Q: What is the target, and where does the binder sit on it?

A: It is an LRRCT domain-containing protein from Oedothorax gibbosus, possibly just one domain of it. The binder, a nanobody, is modelled against a short strand and the surrounding loops in the target's N-terminal half.

Q: Here are the sequences, each numbered sequentially along its chain, with no antibody numbering scheme.

Target: MFPRRTKLRIIGLSYNKISTLPSDIFSDMPFLEQVFLAGNMMAVLPEETFQPVMSQLKILTVRGNPIKCDCSIAWVLQERVVKGNCYAPKAIRDKPFSQLTRRDIRC

Starting nanobody: EVQLVESGGGLVQAGGSLRLFCAASGFIFDAILVAWLRQAPGKRREWVALILDSGRTYYADSVKDRFTISRDNAKNTVSLQMNSLKPEDTAIYFCARFGSVTPALWGQGTQVTVSS

A model of the two together, with the target as the first chain:
Amino acid sequence: MFPRRTKLRIIGLSYNKISTLPSDIFSDMPFLEQVFLAGNMMAVLPEETFQPVMSQLKILTVRGNPIKCDCSIAWVLQERVVKGNCYAPKAIRDKPFSQLTRRDIRC
Amino acid sequence: EVQLVESGGGLVQAGGSLRLFCAASGFIFDAILVAWLRQAPGKRREWVALILDSGRTYYADSVKDRFTISRDNAKNTVSLQMNSLKPEDTAIYFCARFGSVTPALWGQGTQVTVSS
Repeated sequence: MFPRRTKLRIIGLSYNKISTLPSDIFSDMPFLEQVFLAGNMMAVLPEETFQPVMSQLKILTVRGNPIKCDCSIAWVLQERVVKGNCYAPKAIRDKPFSQLTRRDIRC
Repeated sequence: EVQLVESGGGLVQAGGSLRLFCAASGFIFDAILVAWLRQAPGKRREWVALILDSGRTYYADSVKDRFTISRDNAKNTVSLQMNSLKPEDTAIYFCARFGSVTPALWGQGTQVTVSS
């Protein structure tokens, strides 16, 4: 058990060739407000990884990642703070999450 | 002037151990996130372990229970103890610092080669 909490409010990880994160990386970051993951190599955006901080985040950017937009990404449709775009399937490549519908991802 | 330098890499047989060190100069590790990442030939860079300013640690599933990240504030270093090494742990290991407002700072990397 840790006696003090992390003070991090912003995590800047953009342009670092990251393909995965530890699944529990955000489980104890009570002050985290901003996550920048633009320009990495992430194909999957797991809801469980980000869920612990979603109620408090002001922005999560994942633009420029090779994100596969299938039913697994449906959770972002309800999350205005998540800024990103699809890479796959090709029919919706480059479509921003803000314009994405459940029909687009066949969910 | 502001630098991270990795050391402790080398060749080791499967089942063996290595300890990597990440030394900071020009800044103090306090109030930041420090991570070890690795990149194998032909593979994407992946998280291995990280340590928060609170002292809390996180590990990739592939290394959990075999690797331990720790911080020594007196020596201004972060280390990665790697036990029960496997050939798939072969990679260049990078130490990185991630601050709340500054760009990531990376070391040059240290090669770890695990022979079968």

How are edits judged?

A: Structures and outcomes alike are computed rather than measured, with each edit's effect inferred from a prediction of the interface. Every candidate is compared with the parent, the best design so far.

Q: The first candidate has Leu50→Glu, Ser54→Gly and Gly55→Ala in CDR2, and Phe98→Ile in CDR3. Leu50 rests on target Pro22 and Ile25, Ser54 on target Arg4 through Thr6, and Phe98 on target Leu13; Gly55 has no steady partner. Is it predicted to bind better or worse than the parent?

A: Far worse, with no reliable placement on the target. Putting a charge against nonpolar Pro22 and Ile25 may be costly, but the edits cannot be separated.

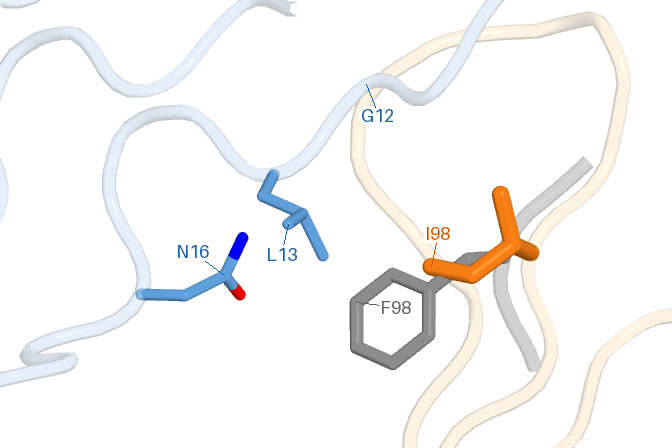
Phe98→Ile is laid onto the parent's pose near target Gly12, Leu13 and Asn16, with the old side chain gray, the new one orange and target residues blue. Each close-up shows one of several predicted models, with close polar atoms joined by dashes; the text follows the consensus of the predictions, so the two can differ.

Q: Next come Leu50→Ile, Leu52→Pro, Arg56→Pro and Tyr59→His, all in CDR2. Leu52 touches target Thr6 and Met29, Arg56 hydrogen-bonds to target Ser27 and forms a salt bridge with Asp28, and Tyr59 grazes target Pro22, a partner of Leu50. Is this expected to bind worse?

A: Yes, worse, and its pose is uncertain. The prolines remove contacting side chains and could also distort the backbone of CDR2.

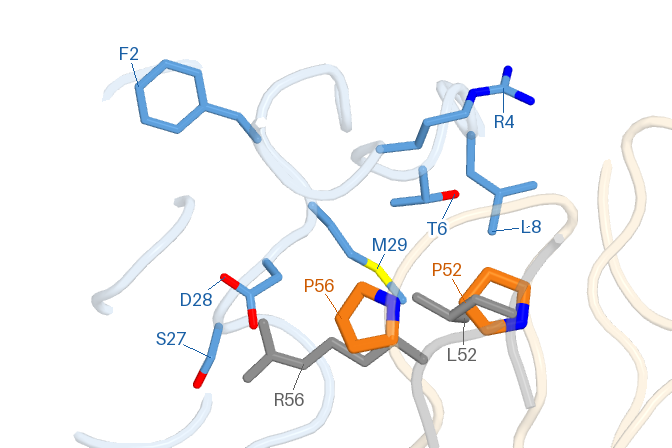
Arg56→Pro and Leu52→Pro are shown with target Thr6, Ser27, Asp28 and Met29.

Q: Binder Asp53, in CDR2, hydrogen-bonds to target Thr6 and the backbone of Lys7, while its own backbone bonds to target Arg4. Can Asp53→Leu be regarded as beneficial?

A: No, it is predicted to be highly detrimental. No dependable pose emerges, probably because leucine, though similar in size, cannot make aspartate's side-chain hydrogen bonds.

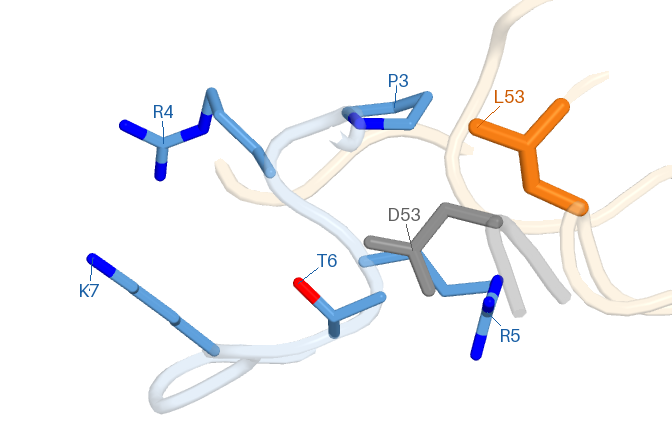
Asp53→Leu is shown beside target Pro3 through Lys7.

Q: Its neighbour Ser54 lies against target Arg4, Arg5 and Thr6. Is predicted binding lower or higher after Ser54→Leu?

A: Lower, and the binder's position becomes unclear. A bulky, greasy side chain may fit poorly against this polar loop.

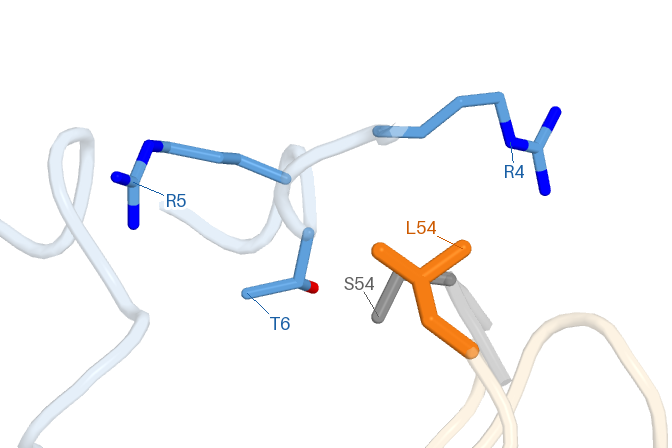
Ser54→Leu is shown with target Arg4, Arg5 and Thr6.

Q: Take Asp53→Tyr, Ser54→Gln, Arg56→Asn and Tyr58→Leu. The first two sit at the target's Thr6 loop, Arg56 pairs with target Asp28, and Tyr58 covers target Pro22, Asp24 and Ile25. What is the expected affinity change?

A: A large decrease, without a trustworthy pose. Losing binder Asp53 may be enough to explain it, though the other edits could contribute.

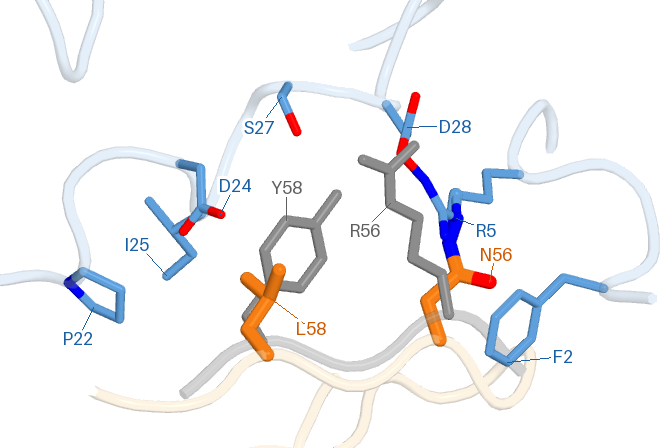
Tyr58→Leu and Arg56→Asn are shown with target Pro22, Asp24, Ile25 and Asp28.

Q: I'm deciding whether to order Leu33→Phe, Leu50→Phe, Leu52→Asp and Ser100→Asp together. Leu33 in CDR1 meets target Leu8, and Ser100 in CDR3 meets target Ile10; the partners of Leu50 and Leu52 include target Ile25 and Met29, respectively. Better or worse than the parent?

A: Worse; predicted binding drops, and the docking is unresolved. The new carboxylates would face largely nonpolar surface, and the rings might crowd it.

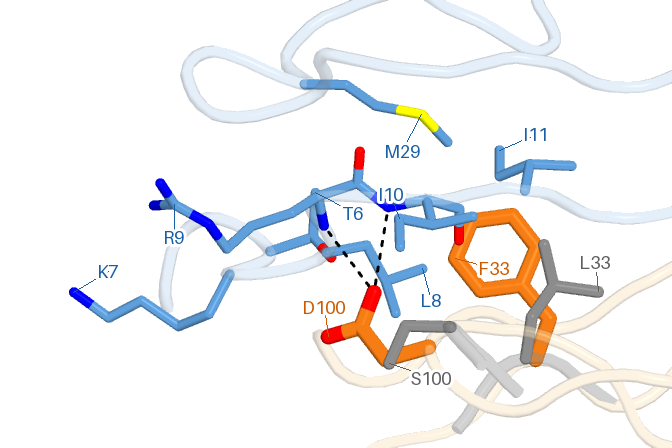
Ser100→Asp and Leu33→Phe are shown with target Leu8, Ile10 and Met29.

Q: Arg56→Leu alone replaces the binder residue that bonds to target Ser27 and Asp28. Is it going to bind worse?

A: Yes, the prediction is worse. Leucine still leans on Asp28, but the hydrogen bond and salt bridge are gone, suggesting that this position benefits from polar contacts.

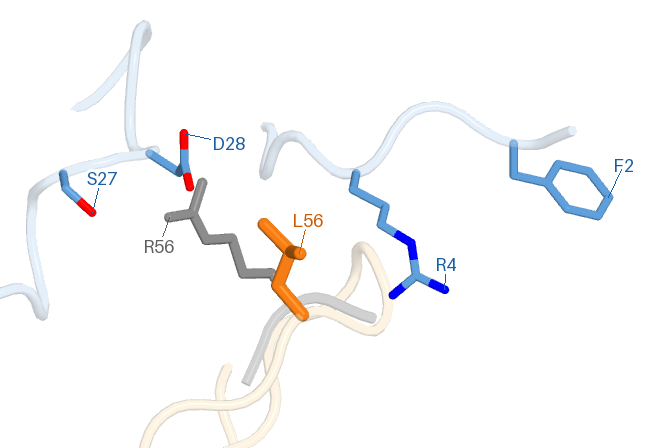
Arg56→Leu is shown near target Ser27 and Asp28.

Q: Consider Asp53→Asn, Gly55→Ser, Thr57→Leu and Tyr59→Trp. Asp53 bonds to the target's Thr6 loop, Tyr59 skims target Pro22, and the other two make no lasting contact. Is the set beneficial?

A: No, it is computed to be very detrimental, and no clear pose results. Asparagine keeps aspartate's shape but loses its charge and swaps an acceptor for a donor. That might matter, although this candidate does not isolate it.

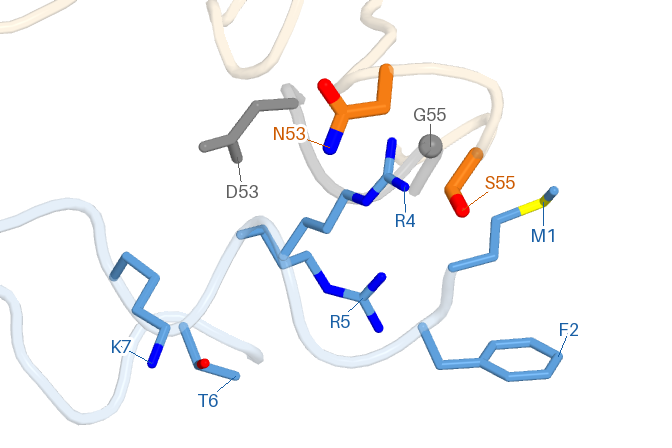
Asp53→Asn and Gly55→Ser are shown with target Arg4 through Lys7.

Q: Asp53→Gln, Ser54→Asn, Arg56→Ile and Tyr58→Ser again change the residues facing the target's Thr6 loop and its stretch from Pro22 to Asp28. Is binding lower or higher?

A: Much lower, by prediction. The binder cannot be placed with confidence, plausibly because its hydrogen bonds to both regions are disturbed together.

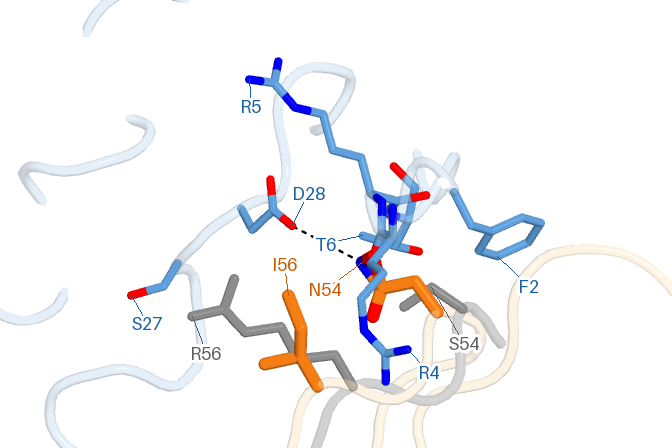
Ser54→Asn and Arg56→Ile are shown with target Arg5, Thr6, Ser27 and Asp28.

Q: Now take Leu50→Tyr, Phe98→Val and Ser100→Gly. Leu50 contacts target Pro22 and Ile25, Phe98 target Leu13, and Ser100 target Ile10. What affinity change is expected?

A: A large increase, so this becomes the parent. Tyr50 touches target Ile25, Val98 reaches target Ile11 as well as Leu13, and Gly100 only brushes target Ile10. Binder Ala104 gains a backbone-to-backbone hydrogen bond with target Gly12. Binder Asp30 forms a salt bridge with target Lys7, which binder Ala31 also touches, while binder Tyr58 eases away from target Asp24 and Ile25. Smaller CDR3 side chains may let that loop settle against the strand, but no single edit can take the credit.

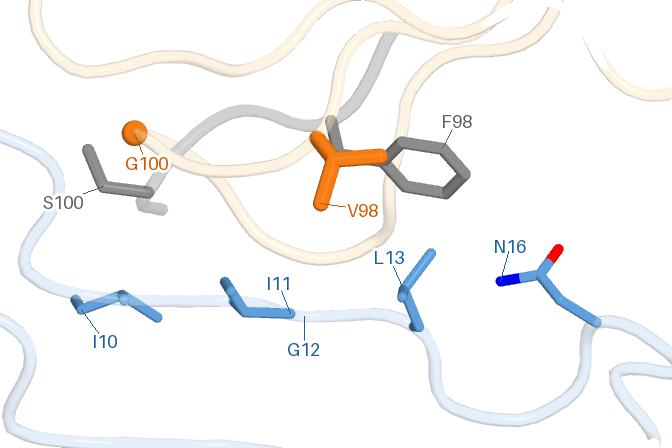
Phe98→Val and Ser100→Gly are shown with target Ile10 through Leu13.

Q: The next candidate has Tyr50→Leu, Ser54→Thr, Tyr58→Ser and Gly99→Asn. Tyr50 sits on target Ile25 and Ser54 on target Arg4 through Thr6; Tyr58 just reaches target Asp24, and Gly99 in CDR3 grazes target Leu8 and Ile10. If I order it, should I expect better or worse binding?

A: Better; predicted binding improves, and all four edits carry forward. The restored Leu50 keeps target Ile25, Thr54 meets target Pro3, Arg5 and Thr6, and Ser58 hydrogen-bonds to target Asp24. Asn99 has no stable contact. Binder Ile32 now touches target Leu8, and framework Arg45 pairs backbones with target Lys17, while the CDR1 contacts with target Lys7 and Leu52's with target Thr6 disappear. Small hydroxyl side chains may suit these polar loops, though their share of the gain is unknown.

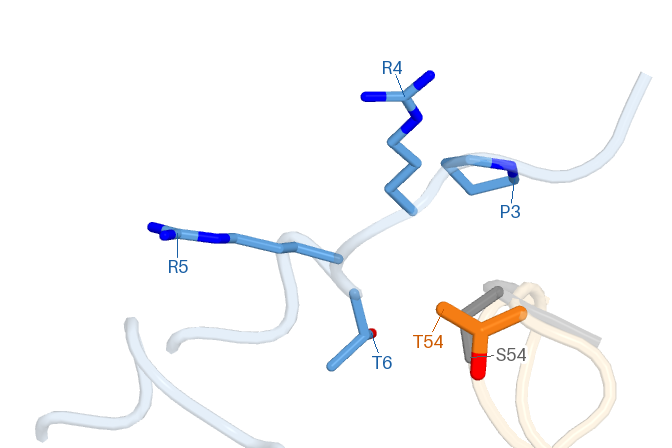
Ser54→Thr is shown with target Pro3 through Thr6.

Q: Binder Arg56 now hydrogen-bonds to the backbone of target Asp24, Ile25 and Ser27, and lies against Ser27 and Asp28. Is Arg56→Tyr going to bind worse?

A: No, it is predicted to bind better and becomes the parent. Tyr56 hydrogen-bonds to both the backbone and side chain of target Asp24 and rests on Asp28. That same Asp28 gains contact with binder Leu52 and a hydrogen bond from binder Thr54. A positive charge thus seems unnecessary here: tyrosine offers a broad ring plus the hydrogen bonding that leucine lacks.

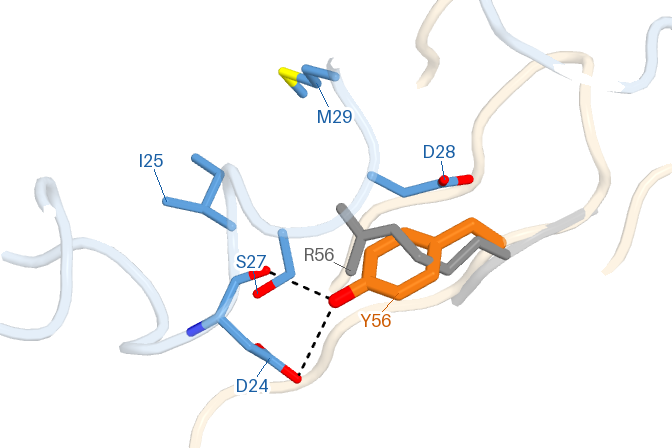
Arg56→Tyr is shown with target Asp24, Ile25, Ser27 and Asp28.

Q: Binder Ile32, in CDR1, nestles against target Leu8. Can Ile32→Thr be considered beneficial?

A: No, it is predicted to be strongly detrimental. Threonine holds no steady contact, and framework Trp47 loses its backbone hydrogen bond to target Thr20. A smaller, more polar residue probably covers Leu8 poorly and may let the binder shift.

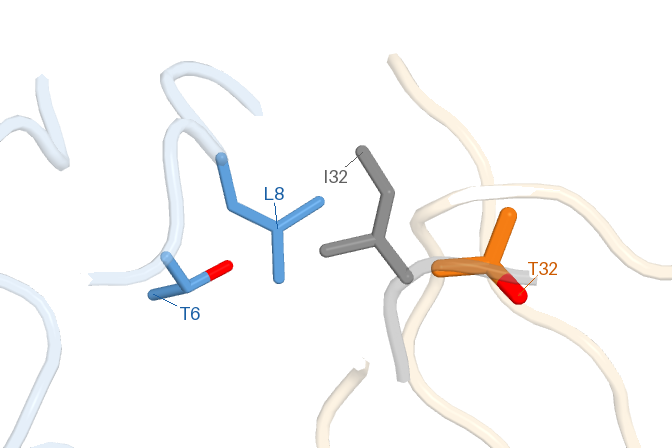
Ile32→Thr is shown with target Thr6 and Leu8.

Q: What about Ile32→Asn, Asp53→Arg, Thr54→Tyr and Asn99→Arg? Ile32 and, faintly, Asn99 touch target Leu8; Asp53 bonds to target Thr6, and Thr54 to target Asp28. Is modelled binding lower or higher?

A: Far lower, with no convincing pose. Positions 32 and 53 are each sensitive to single edits, and added arginines may be repelled by the target's basic N-terminal stretch.

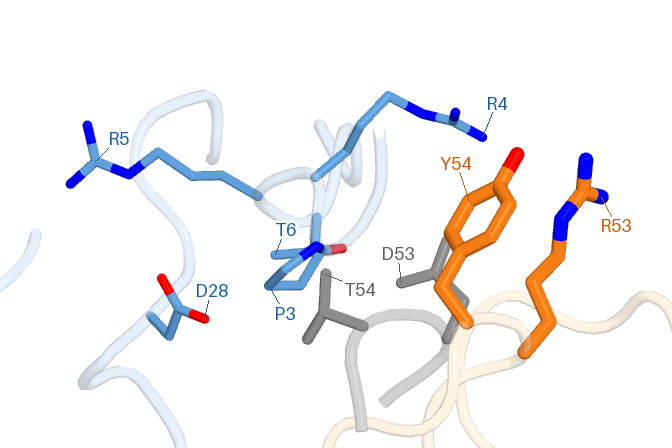
Thr54→Tyr and Asp53→Arg are shown with target Pro3 through Thr6 and Asp28.

Q: Another candidate combines Ile32→Val, Leu50→Ile, Tyr56→Arg and Gly100→Lys. Ile32 contacts target Leu8, Leu50 target Ile25, and Tyr56 target Asp24 and Asp28, while Gly100 skims target Leu8 and Ile10. What is the expected change in affinity?

A: A large decrease. Val32 and Ile50 keep those partners, Arg56 returns to its bonds with the target backbone, and Lys100 hardly reaches target Ile10. Binder Trp47 gains target Ile18 but loses its bond to Thr20; binder Leu33 and Leu52 lose target Leu8 and Asp28, respectively. Giving up Tyr56 probably explains some of the drop, and the scattered losses suggest a poorer overall fit.

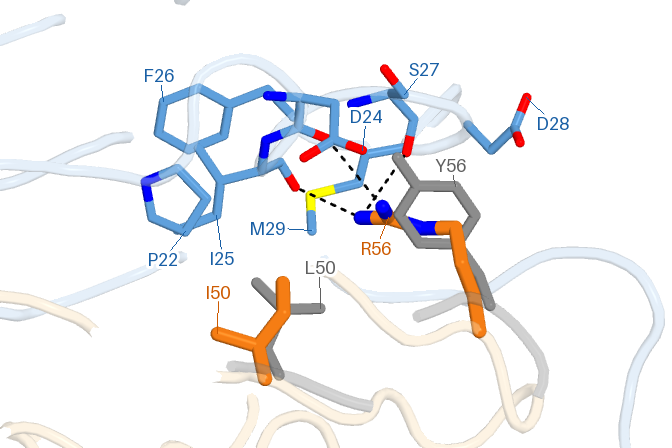
Tyr56→Arg and Leu50→Ile are shown with target Pro22, Asp24, Ile25 and Asp28.

Q: Binder Leu52 lies among target Thr6, Asp28 and Met29. Before I order Leu52→Met, does it look better or worse than the parent?

A: Far worse; predicted binding drops sharply. Methionine keeps Thr6 and Met29 but loses Asp28. Leucine's branched shape may fit better, though the contacts alone do not explain so large an effect.

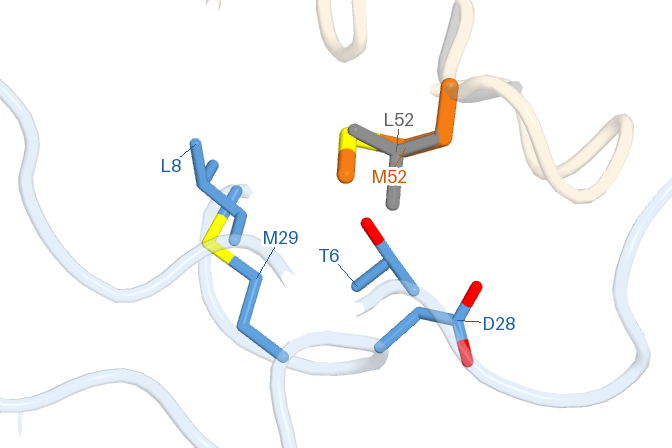
Leu52→Met is shown with target Thr6, Leu8, Asp28 and Met29.

Q: Binder Ser58 hydrogen-bonds to target Asp24. Is Ser58→Ala expected to bind worse?

A: No, about equally, and the parent keeps serine. Alanine still touches Asp24, so the hydrogen bond appears to add little, perhaps because water can replace it.

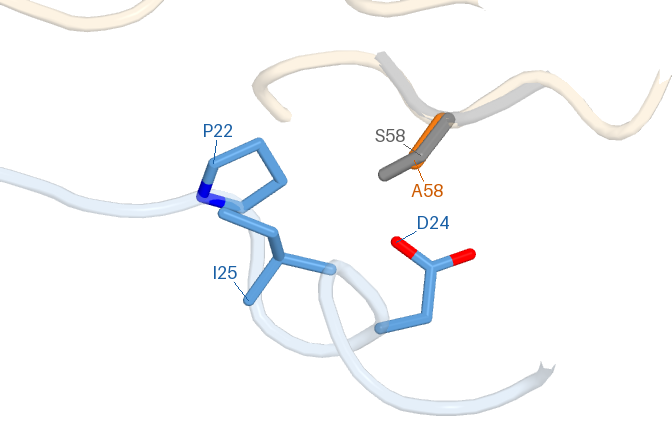
Ser58→Ala is shown with target Pro22, Asp24 and Ile25.

Q: Binder Ala104, in CDR3, pairs its backbone with that of target Gly12. Is Ala104→Phe beneficial for engaging the target?

A: No, it is predicted to be severely detrimental. Phenylalanine contacts target Leu13 and Asn16, but the Gly12 bond is lost, as are binder Val98's contact with target Ile11 and binder Trp47's bond to target Thr20. The ring probably props CDR3 away from the strand.

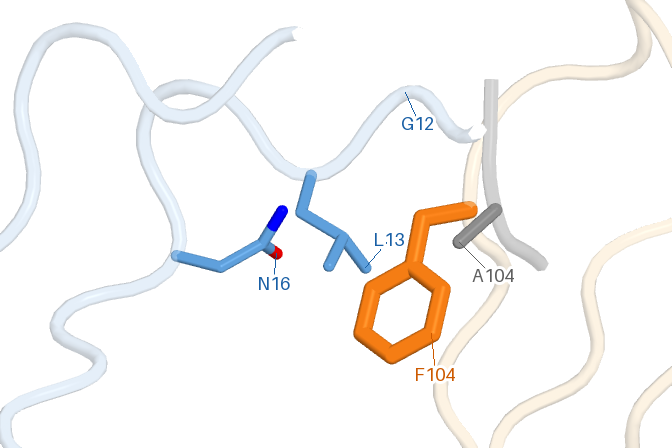
Ala104→Phe is shown with target Gly12, Leu13 and Asn16.

Q: Which design comes out best overall?

A: The parent produced by Arg56→Tyr, which has a confidently modelled interface and is predicted to bind far better than the start. It carries Ser54→Thr, Arg56→Tyr, Tyr58→Ser, Phe98→Val, Gly99→Asn and Ser100→Gly, with position 50 back at leucine.

Final nanobody: EVQLVESGGGLVQAGGSLRLFCAASGFIFDAILVAWLRQAPGKRREWVALILDTGYTSYADSVKDRFTISRDNAKNTVSLQMNSLKPEDTAIYFCARVNGVTPALWGQGTQVTVSS

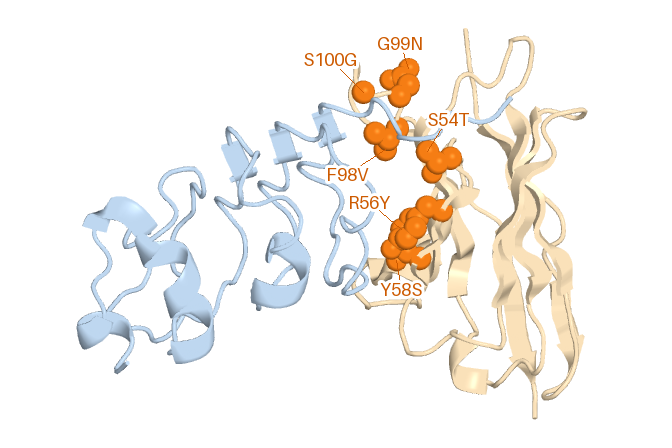
The whole final complex is shown with the target pale blue, the binder pale orange and side chains that differ from the start as orange spheres.

Q: So what does this target want from a binder?

A: The predictions favor nonpolar cover for its hydrophobic residues and hydrogen bonds to its polar loops. Single edits give the clearest support to binder Ile32 against target Leu8, Leu52 against target Asp28 and Met29, Asp53 bonding to target Thr6, Tyr56 bonding to target Asp24, and a small Ala104 whose backbone can reach target Gly12.

On the less direct evidence of combined edits, they favor a small polar residue at binder position 54 and compact ones at 98 and 100. Position 58 accepts serine or alanine, and both leucine and tyrosine at 50 appear in improved candidates. The framework also carries part of the interface through Leu37, Arg44, Arg45, Trp47 and Trp106, although no edit tests them.

The predictions disfavor plain hydrocarbon side chains at 53, 54 or 56, at least as represented by leucine, along with threonine at 32, methionine at 52, and bulk at 104 that could keep CDR3 from the target's strand.